# Side-chain changes in a minibinder against a WXG100 family protein

The starting design was a 64-residue minibinder that lay along the target's helices with two helices of its own, joined by a loop. The target was a WXG100 family type VII secretion target from Micromonosporaceae, possibly a single domain of the full protein.

Target sequence: MTLKAAEEALRSDAAMWDGVAHTTDLARQSAQGLTLTEHDLSWASAHTELQNTYDEIQQKIVMLLGEATEVFNGLSTALDQVANAYQTNDEAAAKKFKGVWDVRG

Starting design: DDDDEEAEEIKRKLKKILKAVVKLKKKAKKSKFGRGAAIAPLTEIESALKKIYKQIEAVAKSHH

Backbone model:
């Protein structure tokens, strides 16, 4: 793979993660509007356990979508940084940034 | 009644979000870089969405 081909692949992936981040944030905004109080469900008051459990899970979904959005924004930024290193012929720096993103834990 | 319509609206919105998350997972799996960082959080979100969908559905059915 040439340095130019590596740069182009990384920028393509960075753009993909930017789009994923945007879509994930839109999902977070949609999830924020799914509270039982905003939908005025009269049967929810008769099911207090459901109401509490629903609210906990809904809040967790909003939080997880926000956290995922930040991860995807970070991935996009990091991949552009690696691409910038390939653009300047700094292969050693590019390999270092790439290795950080391949760690699973 | 009005509760049935609200429940169906919530379920519809949840399904739309779930479909978006599944699509995001498919896109992330095709990634050359960063795939491993994305799959676990999206899977957790998918699981949580399925749980809340089932809770609304179960209560709506028991109301009938």
């Amino acid at each position: 793979m040439t340095l130019k081909a590596a740069e182009e692949a990384l920028r393509s992936d960075a753009a993909m993660w930017d789009g994923v981040a945007h879509t994930t944030d839109l999902a977070r905004q949609s999830a924020q509007g799914l509270t039982l109080t905003e939908h005025d469900l009269s049967w929810a008051s008769a099911h207090t356990e459901l109401q509490n459990t629903y609210d906990e899970i809904q809040q967790k979904i909003v939080m997880l979508l926000g956290e995922a959005t930040e991860v995807f924004n970070g991935l996009s930024t990091a991949l552009d940084q690696v691409a910038n290193a390939y653009q300047t012929n700094d292969e050693a720096a590019a390999k270092k940034f790439k290795g950080v993103w391949d760690v699973r834990g | 009644d009005d509760d049935d319509e609200e429940a169906e609206e919530i379920k519809r919105k949840l399904k739309k979000i779930l479909k978006a998350v599944v699509k995001l997972k498919k896109k992330a799996k095709k990634s050359k870089f960063g795939r491993g960082a994305a799959i676990a959080p999206l899977t957790e979100i998918e699981s949580a969405l399925k749980k809340i969908y089932k809770q609304i559905e179960a209560v709506a059915k028991s109301h009938h």

Every structure and binding effect described here is a computational prediction, not a measurement.

The binder's first helix began beside target His39, Ser42 and Trp43, ran past Leu34 and ended near Val20 and Trp17. In the loop, binder Phe33 settled among target Ala9, Leu10, Asp13 and Leu79. The second helix ran back across target Phe72, Leu64, Ile61 and Tyr54 to finish at Trp43. Each variant was made from the best design so far, called the reference, and compared with it.

## 1. Asp3Ala

Asp3Ala, at the start of the binder's first helix, came out far behind the starting design in the prediction. The aspartate had hydrogen-bonded to the side chain and backbone of target Ser42 and rested against Trp43. With alanine, the binder could not be placed reliably. A methyl group cannot make those bonds, so the change may have removed a polar anchor.

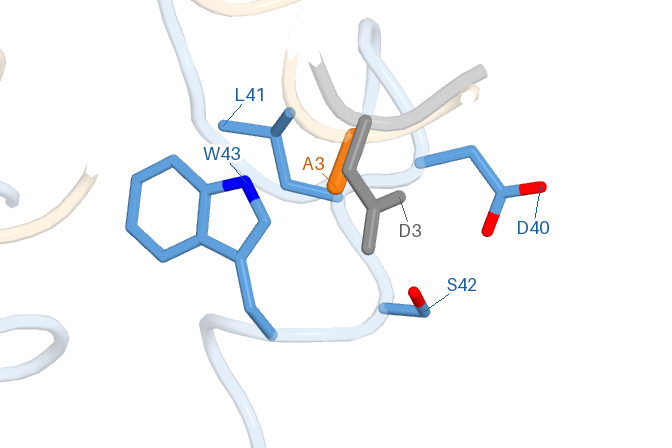
Asp3Ala laid onto the reference pose, with the old side chain in gray, the new one in orange and target Asp40, Leu41, Ser42 and Trp43 in blue. Dashes in these pictures mark polar contacts in a single prediction; the discussion ignores those that don't recur across predictions.

## 2. Ala38Phe

In the second helix, Ala38Phe was predicted to be severely damaging. The alanine had sat against target Trp17 and Phe72, and the variant gave no dependable bound structure. The space between these aromatic rings probably fits a methyl group but not another ring.

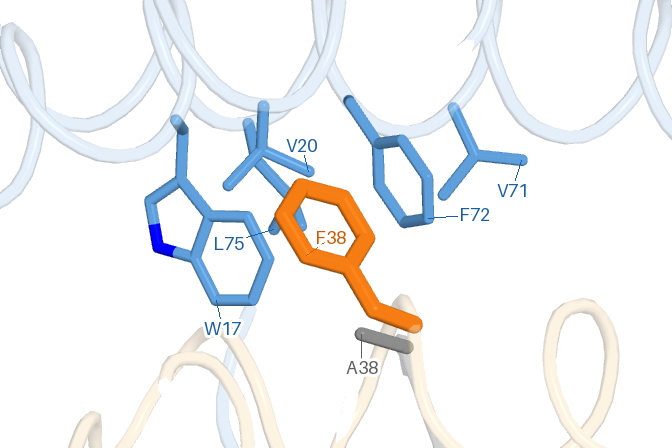
Ala38Phe laid onto the reference pose, among target Trp17, Val20, Val71, Phe72 and Leu75.

## 3. Ala28Leu

Ala28Leu, late in the first helix, made the design less likely to bind, by the model. This alanine had also touched target Trp17, and with leucine the binder's placement became uncertain. Crowding is a plausible cause, since extra hydrophobic surface helps only where there is room for it.

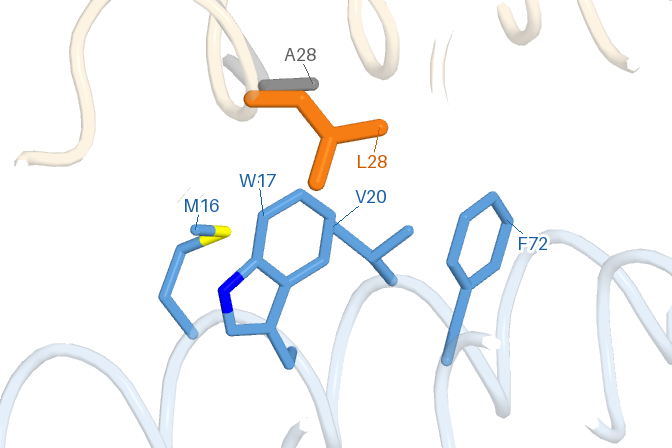
Ala28Leu overlaid on the reference pose, near target Met16, Trp17, Val20 and Phe72.

## 4. Leu49Asp

Leu49Asp, in the second helix, was predicted to be tolerated, and the reference stayed as it was. Leucine had packed against target Ile61, which aspartate only grazed. Elsewhere, binder Ile10 gained contact with target Tyr54, while binder Ile17 lost target Ser30. Burying a charge is usually costly, so the result suggests that position 49 lies at a partly exposed edge.

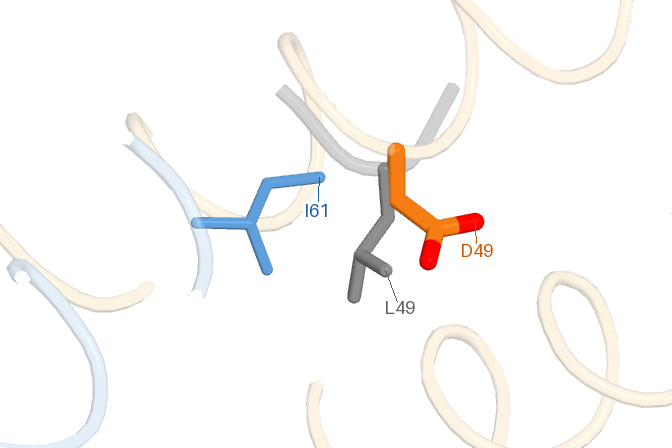
Leu49Asp beside target Ile61.

## 5. Phe33Lys

The loop change Phe33Lys came out about level in the prediction and was not kept. Phenylalanine had lain against target Ala9, Leu10, Asp13, Leu79 and Lys98, with its backbone hydrogen-bonded to Asp13 and Trp17. The variant adopted a different pose, in which lysine merely brushed target Ser42. The tie therefore compared different arrangements and did not show that lysine suits the original pocket.

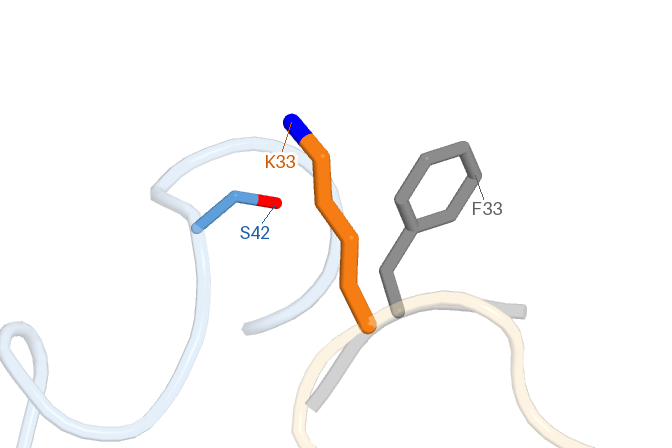
Phe33Lys near target Ser42, with the old binder laid onto the new pose.

## 6. Ile45Met

With Ile45Met, midway along the second helix, the design fell behind in the prediction. Isoleucine had met target Leu64 and Leu65, whereas methionine yielded no trustworthy pose. Both are hydrophobic, so this patch may prefer a compact, branched shape to a longer, flexible chain.

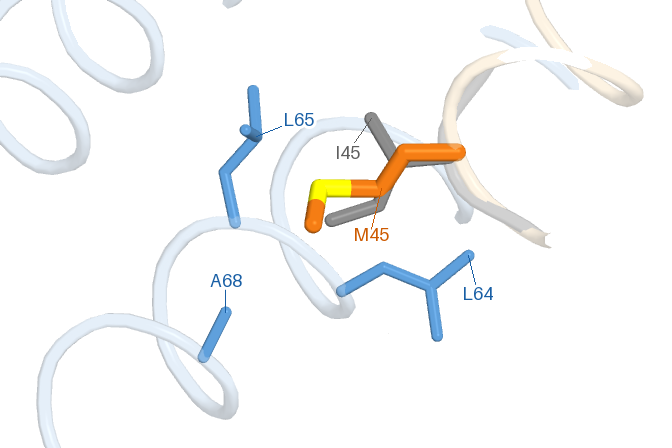
Ile45Met with target Leu64, Leu65 and Ala68.

## 7. Ile10Lys

Ile10Lys, in the first helix, was predicted to be advantageous, and this variant became the reference. Isoleucine had leaned on target His39 and Leu41. Lysine instead formed a salt bridge with target Asp40 and a hydrogen bond to the backbone of Thr35. Its long chain and charged tip apparently reached polar partners that isoleucine could not use.

Binder Glu6 exchanged its contact with target Leu41 for one with Trp43 and came close to the like-charged Asp40, a repulsion the lysine may have softened. Binder Gln55 also gained contact with target Thr53.

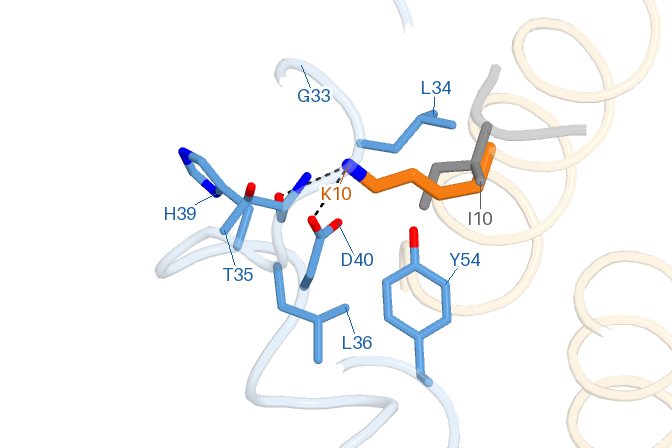
Ile10Lys among target residues including Leu34, Thr35, His39 and Asp40.

## 8. Lys32Tyr

By the model, the loop change Lys32Tyr left the design about as likely to bind as the new reference, and it was not carried forward. In that reference, the lysine had scarcely reached target Asp13. Tyrosine hydrogen-bonded to it through its own backbone, and binder Ile52 picked up target Ile61. A backbone bond needs no aromatic ring, which may explain why the side chain mattered little.

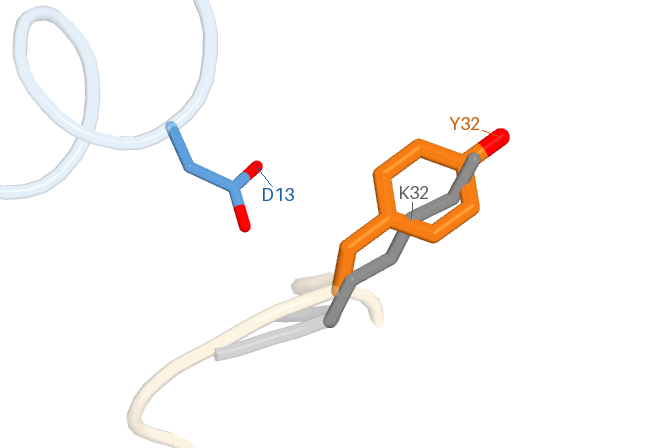
Lys32Tyr next to target Asp13.

## 9. Leu42Val

The prediction put Leu42Val, in the second helix, far behind the reference. Leucine had pressed against target Phe72, and with valine no reliable complex emerged. Valine is shorter and may have failed to reach the ring, leaving a gap in a hydrophobic part of the interface.

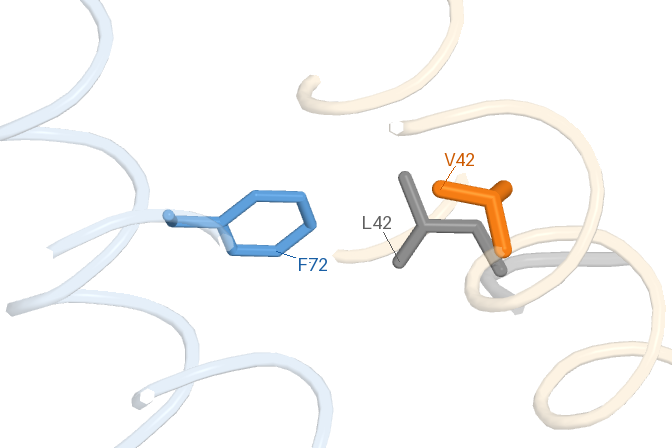
Leu42Val with target Phe72.

## 10. Glu44Tyr

Glu44Tyr, also in the second helix, was predicted to be damaging. Glutamate had formed a salt bridge with target Lys60 while lying against Leu64. Tyrosine touched both and hydrogen-bonded to Lys60, and binder Ser31 gained a hydrogen bond to target Trp17. These neutral contacts seem not to have made up for the lost charge pair.

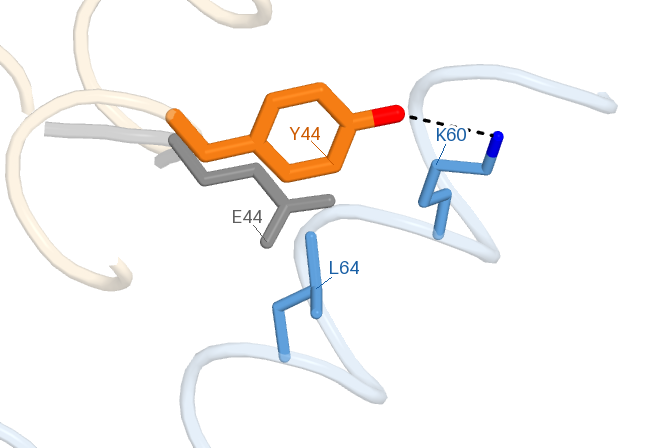
Glu44Tyr beside target Lys60 and Leu64.

## 11. Arg35Ser

Arg35Ser, early in the second helix, made binding much less likely, by the model. Both side chains had only marginal contact with target Trp17, so the local contacts do not explain the result. Farther away, binder Glu6 lost target Trp43 and binder Val59 lost target His47, while binder Ile52 gained target Ile61.

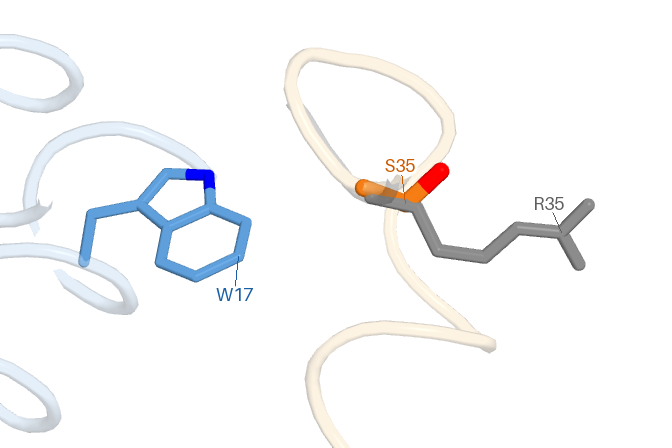
Arg35Ser near target Trp17.

## 12. Leu42Ile

Leu42Ile was predicted to be tolerated but did not replace the reference. Isoleucine preserved this second-helix contact with target Phe72, although binder Lys27 lost touch with target Met16. Isoleucine branches near the backbone as valine does, yet matches leucine in size. The earlier result with valine therefore probably reflected lost bulk more than branching.

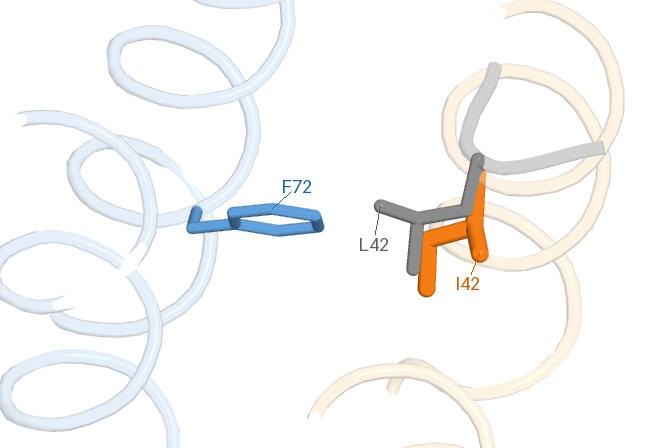
Leu42Ile with target Phe72.

## 13. Ile52Gln

Ile52Gln, farther along the second helix, came out ahead in the prediction, making Ile10Lys + Ile52Gln the reference. Isoleucine had packed against target Tyr54, Ile57 and Gln58. Glutamine still lay against Tyr54 and Ile57, reached Ile61, and hydrogen-bonded to Gln58 and the backbone of Tyr54. It appears to suit this mixed surface by offering carbon atoms for packing and an amide for the polar groups.

Elsewhere, binder Lys10 gained target Leu34, while binder Glu6 and Val59 lost target Trp43 and His47, respectively. The same losses had accompanied Arg35Ser, so they alone are unlikely to explain that variant's result.

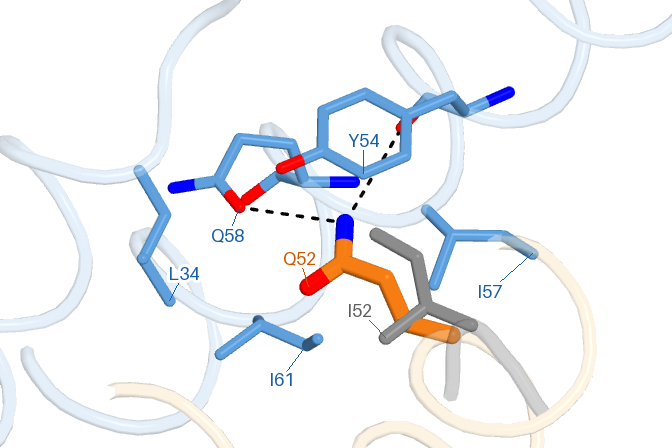
Ile52Gln among target Leu34, Tyr54, Ile57, Gln58 and Ile61.

## 14. Gln52Arg

At the same position, Gln52Arg was predicted to be strongly damaging, and glutamine stayed. Arginine retained the packing against target Tyr54, Ile57 and Ile61 and hydrogen-bonded to the backbones of Tyr54 and Leu34, but the bond to Gln58 disappeared. Binder Asp3 also lost target Trp43, and binder Ile56 lost target Tyr54. The longer, charged side chain may have been harder to bury and may have disturbed the fit elsewhere.

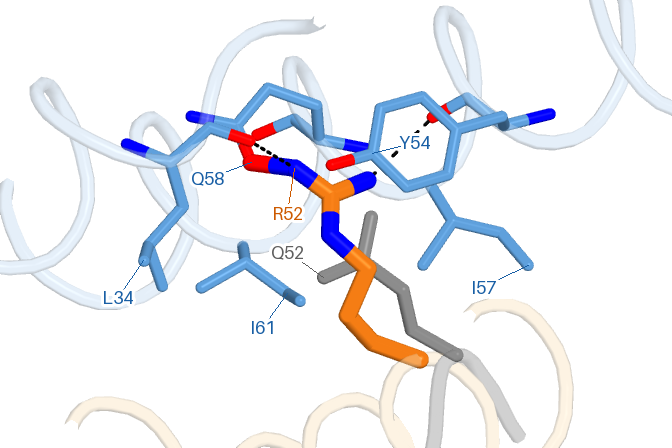
Gln52Arg with target Leu34, Tyr54, Ile57, Gln58 and Ile61.

## 15. His63Lys

Near the binder's C-terminus, His63Lys finished roughly even with the reference in the prediction and was not retained. Histidine had only skimmed target Trp43, whereas lysine lay against it, and binder Ser62 gained a hydrogen bond to target His47. Helix ends are often mobile and exposed, so added contacts there may be worth little.

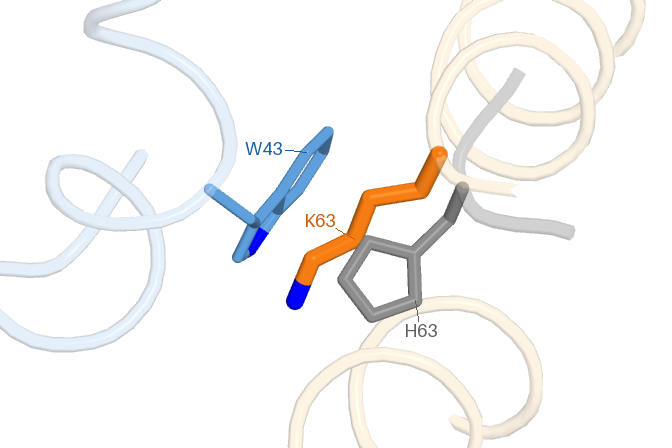
His63Lys beside target Trp43.

## 16. Lys13Ile

Lys13Ile, in the first helix, made the design more likely to bind, by the model, and was kept. Both side chains contacted target Leu34, but isoleucine plausibly gave it a firmer, wholly nonpolar partner. Other contacts shifted too: binder Asp3 gained a hydrogen bond to target Ser42, and binder Lys10 reached target Trp43 while losing its bond to the Thr35 backbone. Binder Lys27 lost contact with target Val20.

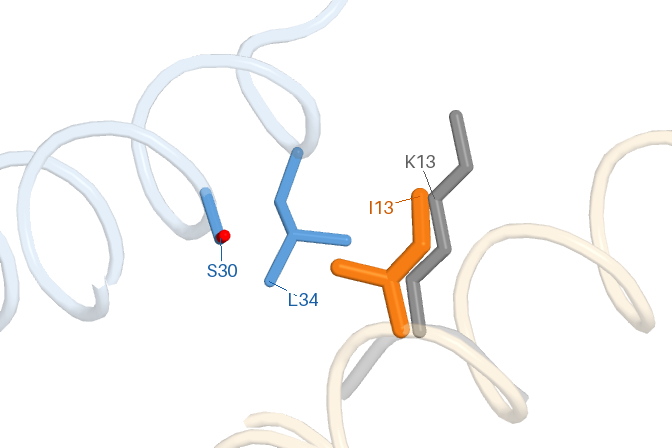
Lys13Ile near target Ser30 and Leu34.

## The final design

The best design was Ile10Lys + Lys13Ile + Ile52Gln. It came out far ahead of the starting design in the prediction, and its interface was modelled with confidence.

Final sequence: DDDDEEAEEKKRILKKILKAVVKLKKKAKKSKFGRGAAIAPLTEIESALKKQYKQIEAVAKSHH

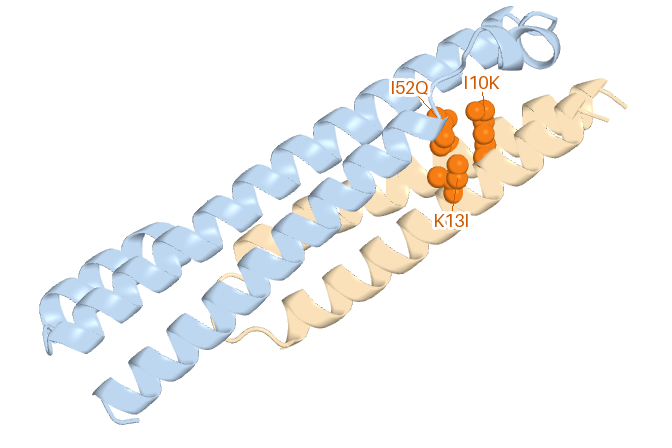
The whole final complex, with the target in pale blue, the binder in pale orange and the side chains changed by Ile10Lys + Lys13Ile + Ile52Gln as orange spheres.

## What this target wants from a binder

The predictions favor a hydrophobic face with closely matched side-chain sizes. That means small residues at binder positions 28 and 38 against target Trp17, leucine or isoleucine at 42 against target Phe72, isoleucine at 45 against target Leu64 and Leu65, and isoleucine at 13 against target Leu34.

Around that face, they favor polar side chains with specific partners: aspartate at binder position 3 for target Ser42, lysine at 10 for target Asp40, glutamate at 44 for target Lys60, and glutamine at 52 for target Gln58 and the Tyr54 backbone. They also favor keeping binder Arg35, for reasons the contacts leave unclear. Binder positions 32, 49 and 63 accepted the changes tried, while Phe33 may help to set the pose.

By the model, the changes to avoid are adding bulk at binder positions 28 or 38, shortening 42, placing methionine at 45 or arginine at 52, and removing the acidic groups at 3 or 44.